Q: What is the target, and where does the antibody sit on it?

A: It is a DUF3846 domain-containing protein, or one domain of it. The site combines a few strands with an acidic loop and the C-terminal tail. All structures and binding effects here are computed estimates, not measurements.

Q: These are the sequences, with each chain numbered sequentially.

Target: MALHIRTNLQTTIVNQTTNPDYFYAEDAEDGDIGMTLPAMQKLVGGFIETVRLAKPVVVEKVSYAWLVINEEGKLSGLAFNAIATKLAKLDNSIGISDVIVGDALLLEHGEIN

Starting antibody Fv: VH: DVQLQESGPGLVKPSQSLSLTCSVTGYSITKGGEWNWIRQFPGNKLEWMGYITNLGNIDYNPSLKNRVSITRDTSKNQFFLKLNSVTAEDTARYYCTRETKRSLYWGQGTLVTVSA VL: DIVMTQSQKFMSTSVGDRVSITCKASQNVNNVLAWYQQKPGQSPKLLIYSATNRRTGVPDRFTGSGSGTDFTLTINNMKSEDLADYFCQQSFELPYTFGAGTKLELK

Co-folded model of the target and the binder:
Amino acid sequence: MALHIRTNLQTTIVNQTTNPDYFYAEDAEDGDIGMTLPAMQKLVGGFIETVRLAKPVVVEKVSYAWLVINEEGKLSGLAFNAIATKLAKLDNSIGISDVIVGDALLLEHGEIN
Amino acid sequence: DVQLQESGPGLVKPSQSLSLTCSVTGYSITKGGEWNWIRQFPGNKLEWMGYITNLGNIDYNPSLKNRVSITRDTSKNQFFLKLNSVTAEDTARYYCTRETKRSLYWGQGTLVTVSA
Amino acid sequence: DIVMTQSQKFMSTSVGDRVSITCKASQNVNNVLAWYQQKPGQSPKLLIYSATNRRTGVPDRFTGSGSGTDFTLTINNMKSEDLADYFCQQSFELPYTFGAGTKLELK
Repeated sequence: MALHIRTNLQTTIVNQTTNPDYFYAEDAEDGDIGMTLPAMQKLVGGFIETVRLAKPVVVEKVSYAWLVINEEGKLSGLAFNAIATKLAKLDNSIGISDVIVGDALLLEHGEIN
Repeated sequence: DVQLQESGPGLVKPSQSLSLTCSVTGYSITKGGEWNWIRQFPGNKLEWMGYITNLGNIDYNPSLKNRVSITRDTSKNQFFLKLNSVTAEDTARYYCTRETKRSLYWGQGTLVTVSA
Repeated sequence: DIVMTQSQKFMSTSVGDRVSITCKASQNVNNVLAWYQQKPGQSPKLLIYSATNRRTGVPDRFTGSGSGTDFTLTINNMKSEDLADYFCQQSFELPYTFGAGTKLELK
């Protein structure tokens, strides 16, 4: 399960039920599910950078361990993402004067694919 | 049918570096998962050492105090452990693993003894 | 670091018994907890992921329960092949940490 965090402060759930094409499912023994690289790039709007959160974000009993952001967002002039910036600053994953721009994603543990 | 196999010297002298290779077959290390090094000490205690992800993100156990590095060679489907300045307390069985939400695949492990 | 405590290092049991192995986390780990079985000379084997979900191929006599800080692995109708070491592990927060293990022994 993932959360799509838009720069307009809209947060939407993305999962295999709502967006089956965004997820790879291993059909072998355990059916592991992860968001594909093309889907992450599409939702973020470009090449991605992944950040392991020091403390996971828990929303409605779902634990999110990964923050996915646009690698080139500042160079591309993307809009400020207030929610993603706050999460990253509370986690000390970015510097105090730094910001996150562009749409971002939260992913569960083991869902980077 | 992911298979992981550890390889490297079984005996290392104190103050030297320990270097191990994990050779992966049946799955690409760039496709999915967290690719870990875990060690098991005499007495069965398990310690997570760190990972490199399929996307190349790297994190280490702070208890290793910057002695550890993990790298990969995607063209050979291998990832590596280097542990610097070893002591007898680093004597353990070293495992490489693939971790996802729903699975953890372990190699067979390789014993590394640190002795003069 | 989150400390995973398995308070019983050894448990004596008999074939056919119901066995419960406990694991306590020093902080809330949500449901991001796994149980492993390790037999002598073998690598650990995953039994339970996400606290309660049995991995494919694991017999249904193995049941995981709990969330947050208190977790239990239960073996119903204990079999001789279940004599092993059992470990819990949290993957909620770095560094990932393991319990010290519980060894099942015959009475």

True or false: heavy E34D + N57S + Y105E would boost affinity.

A: False; predicted affinity goes down. In CDR-H1, the shorter Asp34 loses the salt bridge to target Arg52. In CDR-H2, Ser57 still hydrogen-bonds to target Thr50 but gives up the backbone bond and the packing on Trp66. Position 105 hardly participates either way. Lost reach may be the cost, and the starting design remains the baseline.

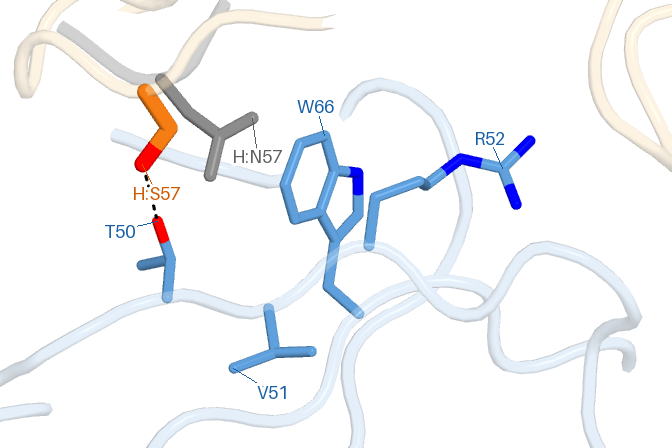
Heavy N57S near target Thr50 and Trp66, with the old side chain gray, the new one orange and target residues blue. Each close-up shows one of several predicted models, with close polar atoms joined by dashes; the text follows the consensus of the predictions, so the two can differ.

Q: What is the effect of heavy D59S + light R55K + T56G?

A: Negative, as modelled. Light Lys55 gains a salt bridge to target Asp30, but its CDR-L2 neighbour Gly56 loses threonine's hydrogen bonding to Asp30 and packing on Glu29, which may outweigh the gain. Heavy position 59 only grazes target Arg52, before and after.

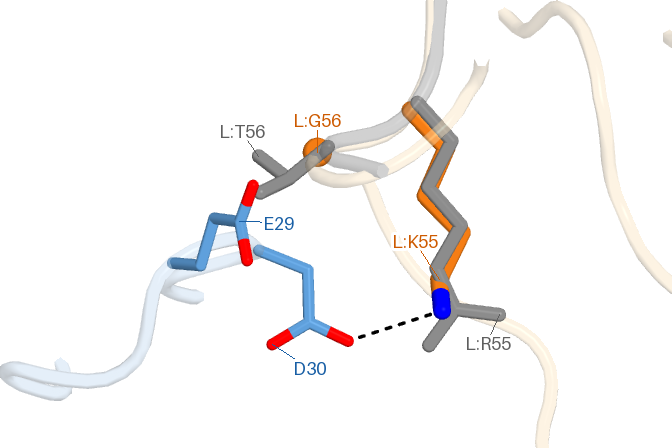
Light R55K + T56G beside target Glu29 and Asp30.

Q: How does heavy N54M + light S91H + L94E change affinity?

A: It probably lowers it sharply, and no reliable pose emerges. Originally, heavy Asn54 rests on target Ile112 and Asn113, light Ser91 on His109, and light Leu94 on Arg52. Added bulk or charge could disrupt these fits, but the effects cannot be separated.

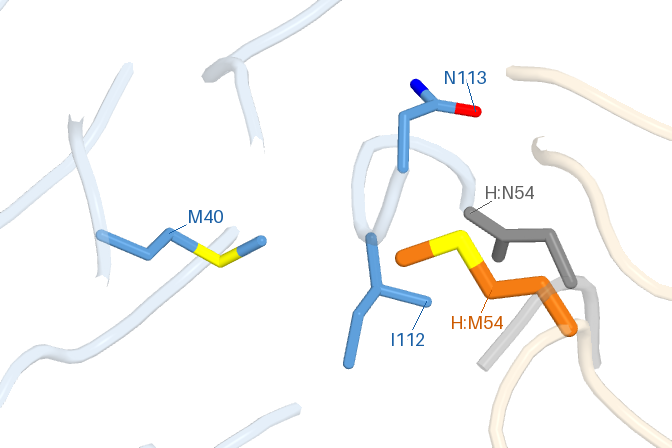
Heavy N54M with target Met40, Ile112 and Asn113.

Q: True or false: light N30Y would strengthen binding.

A: False; it is predicted to weaken it. This CDR-L1 asparagine hydrogen-bonds to the backbone of target Lys61. Tyrosine lies against Val58 instead, apparently a poor exchange for a well-placed polar contact.

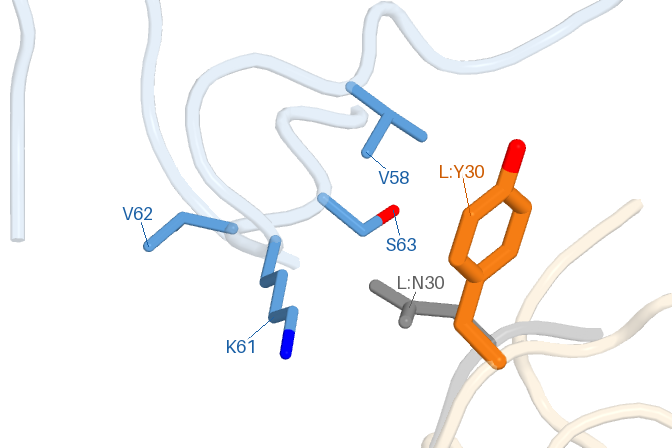
Light N30Y near target Val58 and Lys61.

Q: What do heavy K31H + T100N + light R55Y do for binding?

A: Positive, by prediction. Heavy His31 keeps lysine's contacts with target Tyr24 and adds a hydrogen bond to Asp32. In CDR-H3, Asn100 trades threonine's Asp32 contacts for a bond to the Gly31 backbone and packing on Ile33. Light Tyr55 lets go of target Asp30, while heavy Gly33 and Asn54 gain bonds to the tail's backbone. The loop and tail may be held better, though no single replacement can take the credit. This mutant becomes the baseline.

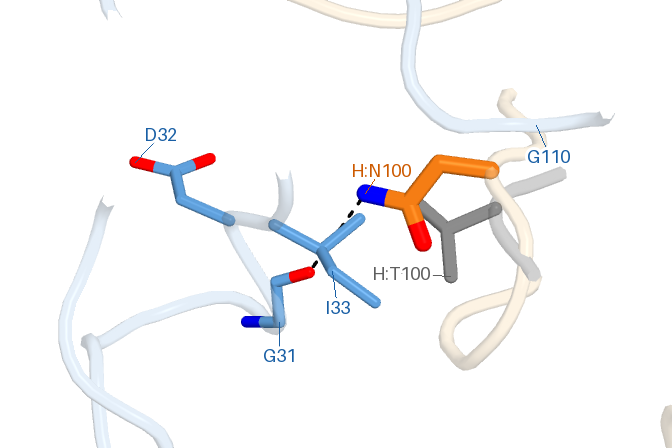
Heavy T100N beside target Gly31, Asp32 and Ile33.

Q: How does heavy G33S + T53E + light L94V change affinity?

A: It probably lowers it. Heavy Ser33 bonds to the backbone of target Gly110 as well as Ile112, and Glu53 packs on Trp66 as threonine does. However, the shorter light Val94 loses target Ala54 and barely reaches Arg52, and heavy Val2 and Tyr27 leave the acidic loop. Those losses may outweigh new salt bridges elsewhere.

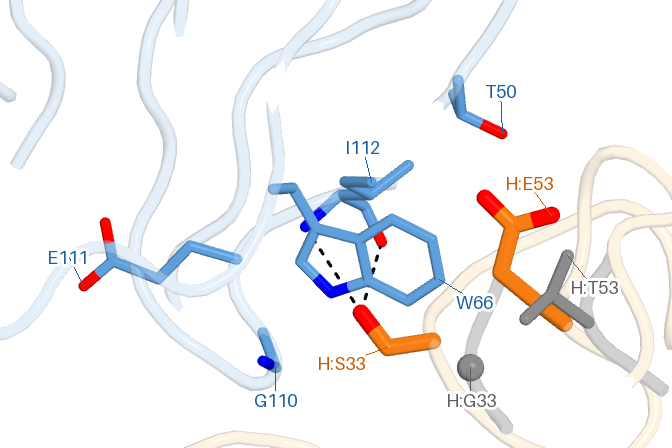
Heavy G33S + T53E near target Trp66, Gly110 and Ile112.

Q: True or false: heavy L55A would boost affinity.

A: True; computed affinity goes up. This CDR-H2 leucine packs on target Ile112 and Asn113, whereas alanine only brushes Thr50. Meanwhile, light Glu93 regains a salt bridge to target Lys55, and light Tyr96 a hydrogen bond to Arg52. Removing bulk beside the tail may let the whole antibody settle better. Ala55 joins the baseline.

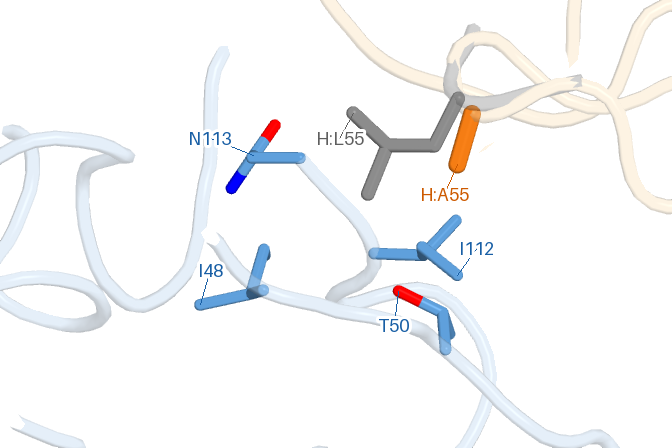
Heavy L55A near target Thr50, Ile112 and Asn113.

Q: What is the verdict on heavy R98L?

A: Negative, and strongly so in the prediction, with no dependable pose. Arg98 in CDR-H3 forms a salt bridge with target Asp32 and bonds to the Asp30 backbone. Leucine can do neither, so it likely removes an anchor on the acidic loop.

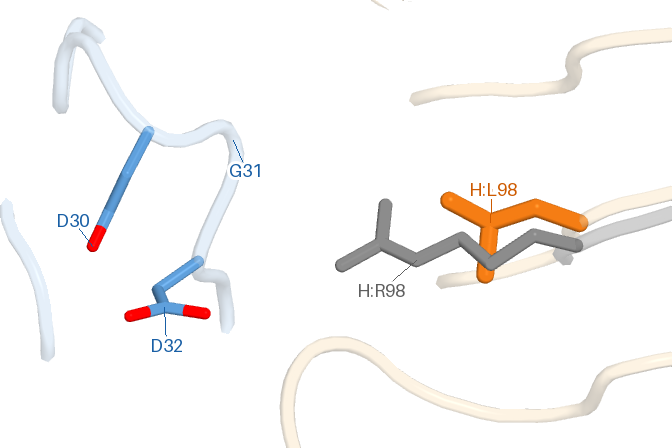
Heavy R98L beside target Asp30, Gly31 and Asp32.

Q: How does heavy H31T + E34L + K101R affect binding?

A: It probably weakens it greatly, leaving the pose uncertain. In the baseline, heavy His31 bonds to target Tyr24 and Asp32, Glu34 rests on Trp66, and Lys101 pairs with Glu108 and Glu111. The mutant alters supports across the site, and any of them could be responsible.

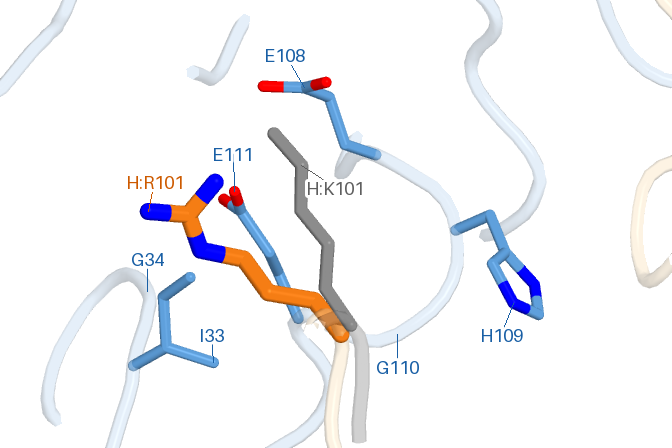
Heavy K101R, laid onto the baseline pose, near target Ile33, Glu108 and Glu111.

Q: True or false: heavy N54F would tighten binding.

A: False; predicted affinity falls steeply. Asn54 in CDR-H2 sits against target Asn113 and hydrogen-bonds to its backbone. Phenylalanine cannot make that bond and packs on Ile112 instead. The chain's end seems to suit a small polar partner better than a hydrophobic ring.

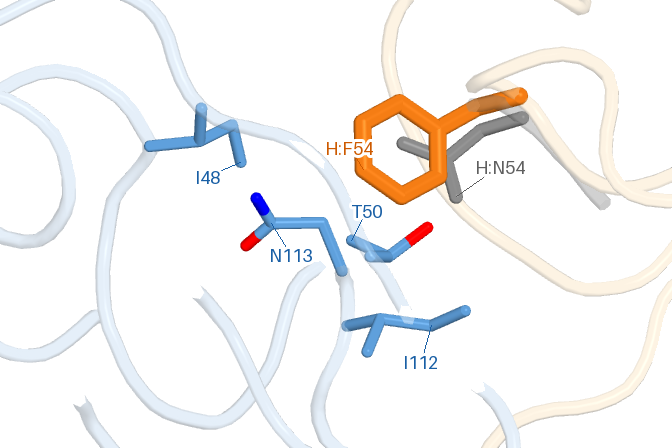
Heavy N54F beside target Ile112 and Asn113.

Q: What is the effect of heavy N100D?

A: Negative, with a large predicted loss and no trustworthy pose. Aspartate is about the size of asparagine but lacks the amide donor that presumably bonds to the backbone of target Gly31. It also brings negative charge near target Asp30 and Asp32, which may repel it.

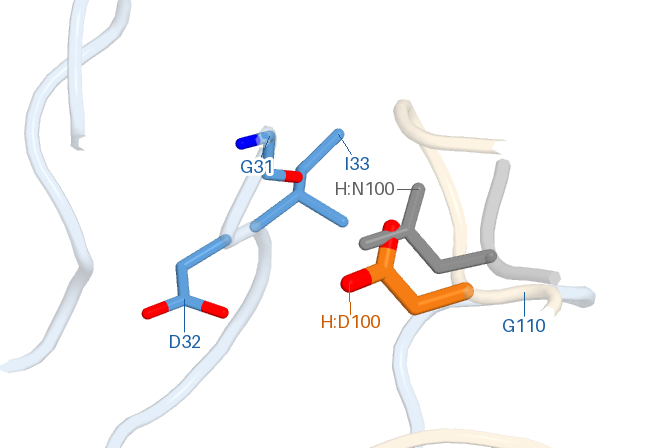
Heavy N100D, laid onto the baseline pose, near target Gly31, Asp32 and Ile33.

Q: How does heavy N54F + L104T + light E93L change affinity?

A: It probably lowers it a great deal. Heavy Phe54 packs on target Met40 and Ile112 but again forfeits the Asn113 bond. Light Leu93 swaps a salt bridge with target Lys55 for packing on Pro56. Heavy position 104 has no lasting target contact in either form. N54F is costly alone, and these companions do not rescue it.

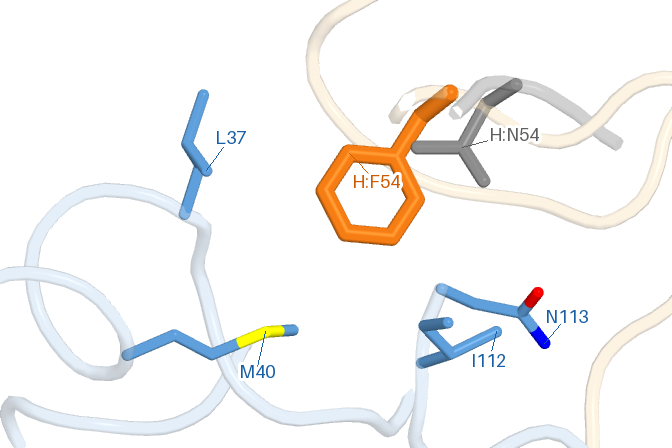
Heavy N54F with target Met40, Ile112 and Asn113.

Q: True or false: heavy N54H would raise affinity.

A: False; modelled affinity drops sharply. Histidine keeps the bond to the backbone of target Asn113 and adds packing on Ile112, so local contacts do not explain the result. Light Glu93 does lose its salt bridge to target Lys55, suggesting that the larger ring may shift the antibody.

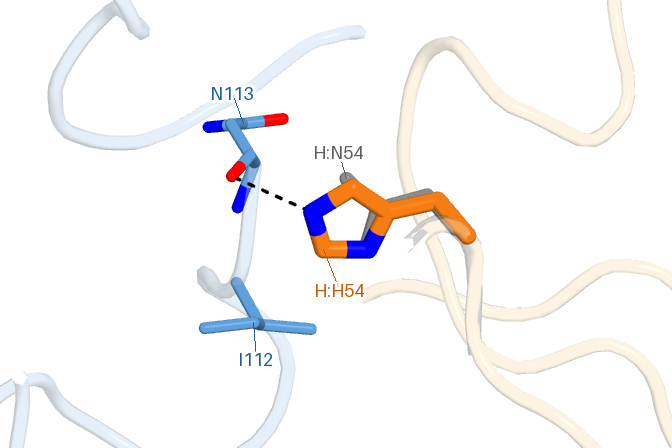
Heavy N54H beside target Ile112 and Asn113.

Q: What is the verdict on heavy Y51D + N54Q + light S91N?

A: Negative, by a wide predicted margin. Heavy Asp51 exchanges packing on target Trp66 for a salt bridge to Arg52. Heavy Gln54 keeps the Asn113 contacts, and light Asn91 retains only part of the hydrogen bonding to target His109. The light Glu93 salt bridge disappears again. Lost aromatic packing may matter, as may size, since every larger residue tried at heavy 54 appears in a much poorer mutant.

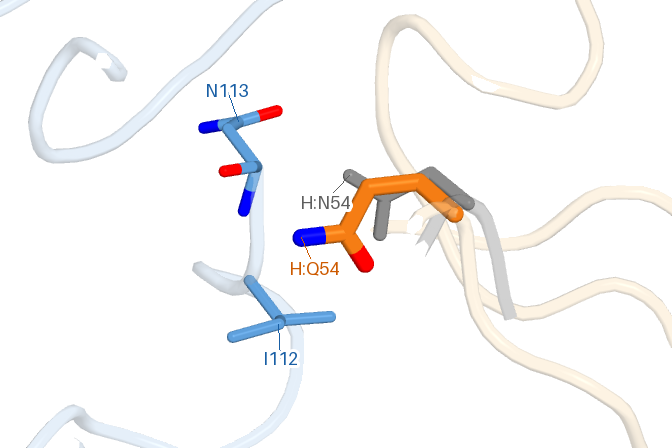
Heavy N54Q beside target Ile112 and Asn113.

Q: How does heavy N57D change affinity?

A: It probably lowers it substantially. Aspartate still packs on target Trp66 and bonds to Thr50, but no longer through the Thr50 backbone. Heavy Arg98 and Arg102 also lose backbone bonds to the acidic loop. Serine misses the same Thr50 backbone bond, so asparagine's amide may help position the antibody.

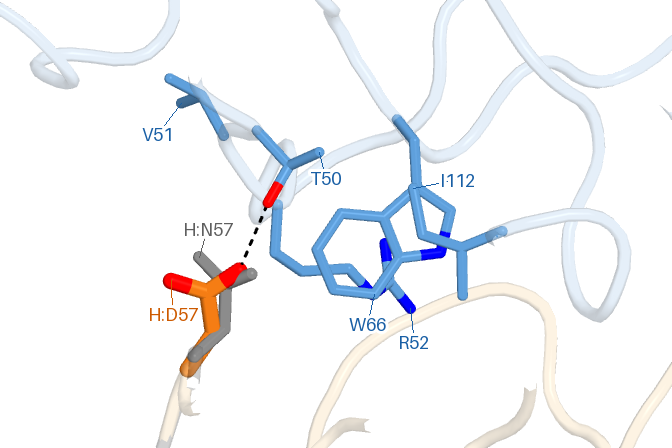
Heavy N57D near target Thr50, Arg52 and Trp66.

Q: True or false: heavy K101R + light S91N + Y96H would boost affinity.

A: False; expected affinity goes far down. Heavy Arg101 keeps the salt bridge to target Glu111 but trades Glu108 for Glu26 and leaves Ile33. In CDR-L3, Asn91 loses serine's side-chain bond to target His109, and the smaller His96 barely reaches Arg52, which tyrosine both packs against and bonds to. Similar chemistry may not preserve the fit, though the individual costs are unknown.

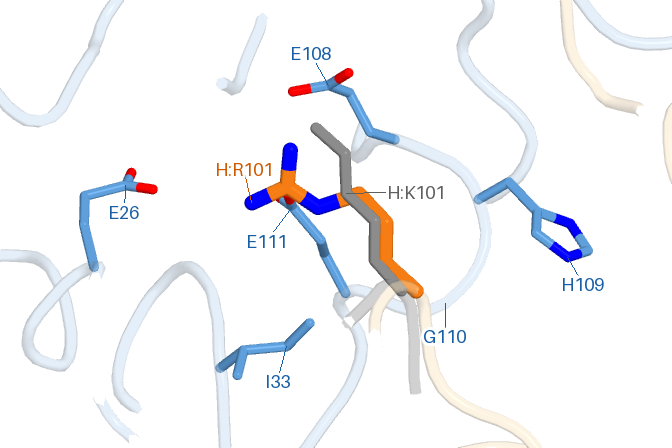
Heavy K101R near target Glu26, Glu108 and Glu111.

Q: Which design comes out best overall?

A: The baseline carrying heavy K31H + L55A + T100N and light R55Y. It is predicted to bind far better than the start, with a confidently modelled interface.

Final sequences: VH: DVQLQESGPGLVKPSQSLSLTCSVTGYSITHGGEWNWIRQFPGNKLEWMGYITNAGNIDYNPSLKNRVSITRDTSKNQFFLKLNSVTAEDTARYYCTRENKRSLYWGQGTLVTVSA VL: DIVMTQSQKFMSTSVGDRVSITCKASQNVNNVLAWYQQKPGQSPKLLIYSATNRYTGVPDRFTGSGSGTDFTLTINNMKSEDLADYFCQQSFELPYTFGAGTKLELK

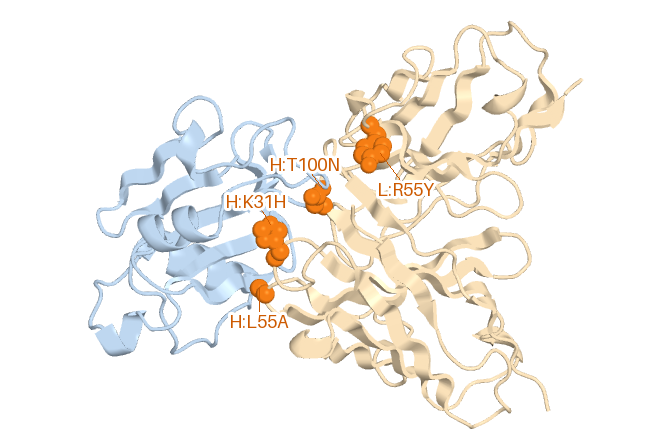
The whole final complex, with the target pale blue, the antibody pale orange and side chains that differ from the start as orange spheres.

Q: What does this target want from a binder?

A: The predictions favor positive charge and hydrogen-bond donors facing the acidic loop: heavy His31, Arg98, Asn100 and Arg102. Heavy Lys101 complements target Glu108 and Glu111. Beside the tail, they favor compact residues, with heavy Asn54 bonding to the backbone and Ala55 leaving room.

On the strands and nearby loops, heavy Asn57 and light Asn30 supply amides to the target's backbone. Heavy Tyr51 covers target Trp66, light Leu94 and Tyr96 meet Arg52, and light Glu93 pairs with Lys55, although these last roles are tested only in combined mutants.

The changes to avoid are extra bulk at heavy 54, aspartate at heavy 57 or 100, a hydrophobic residue at heavy 98, and trading light Asn30's backbone bond for aromatic packing.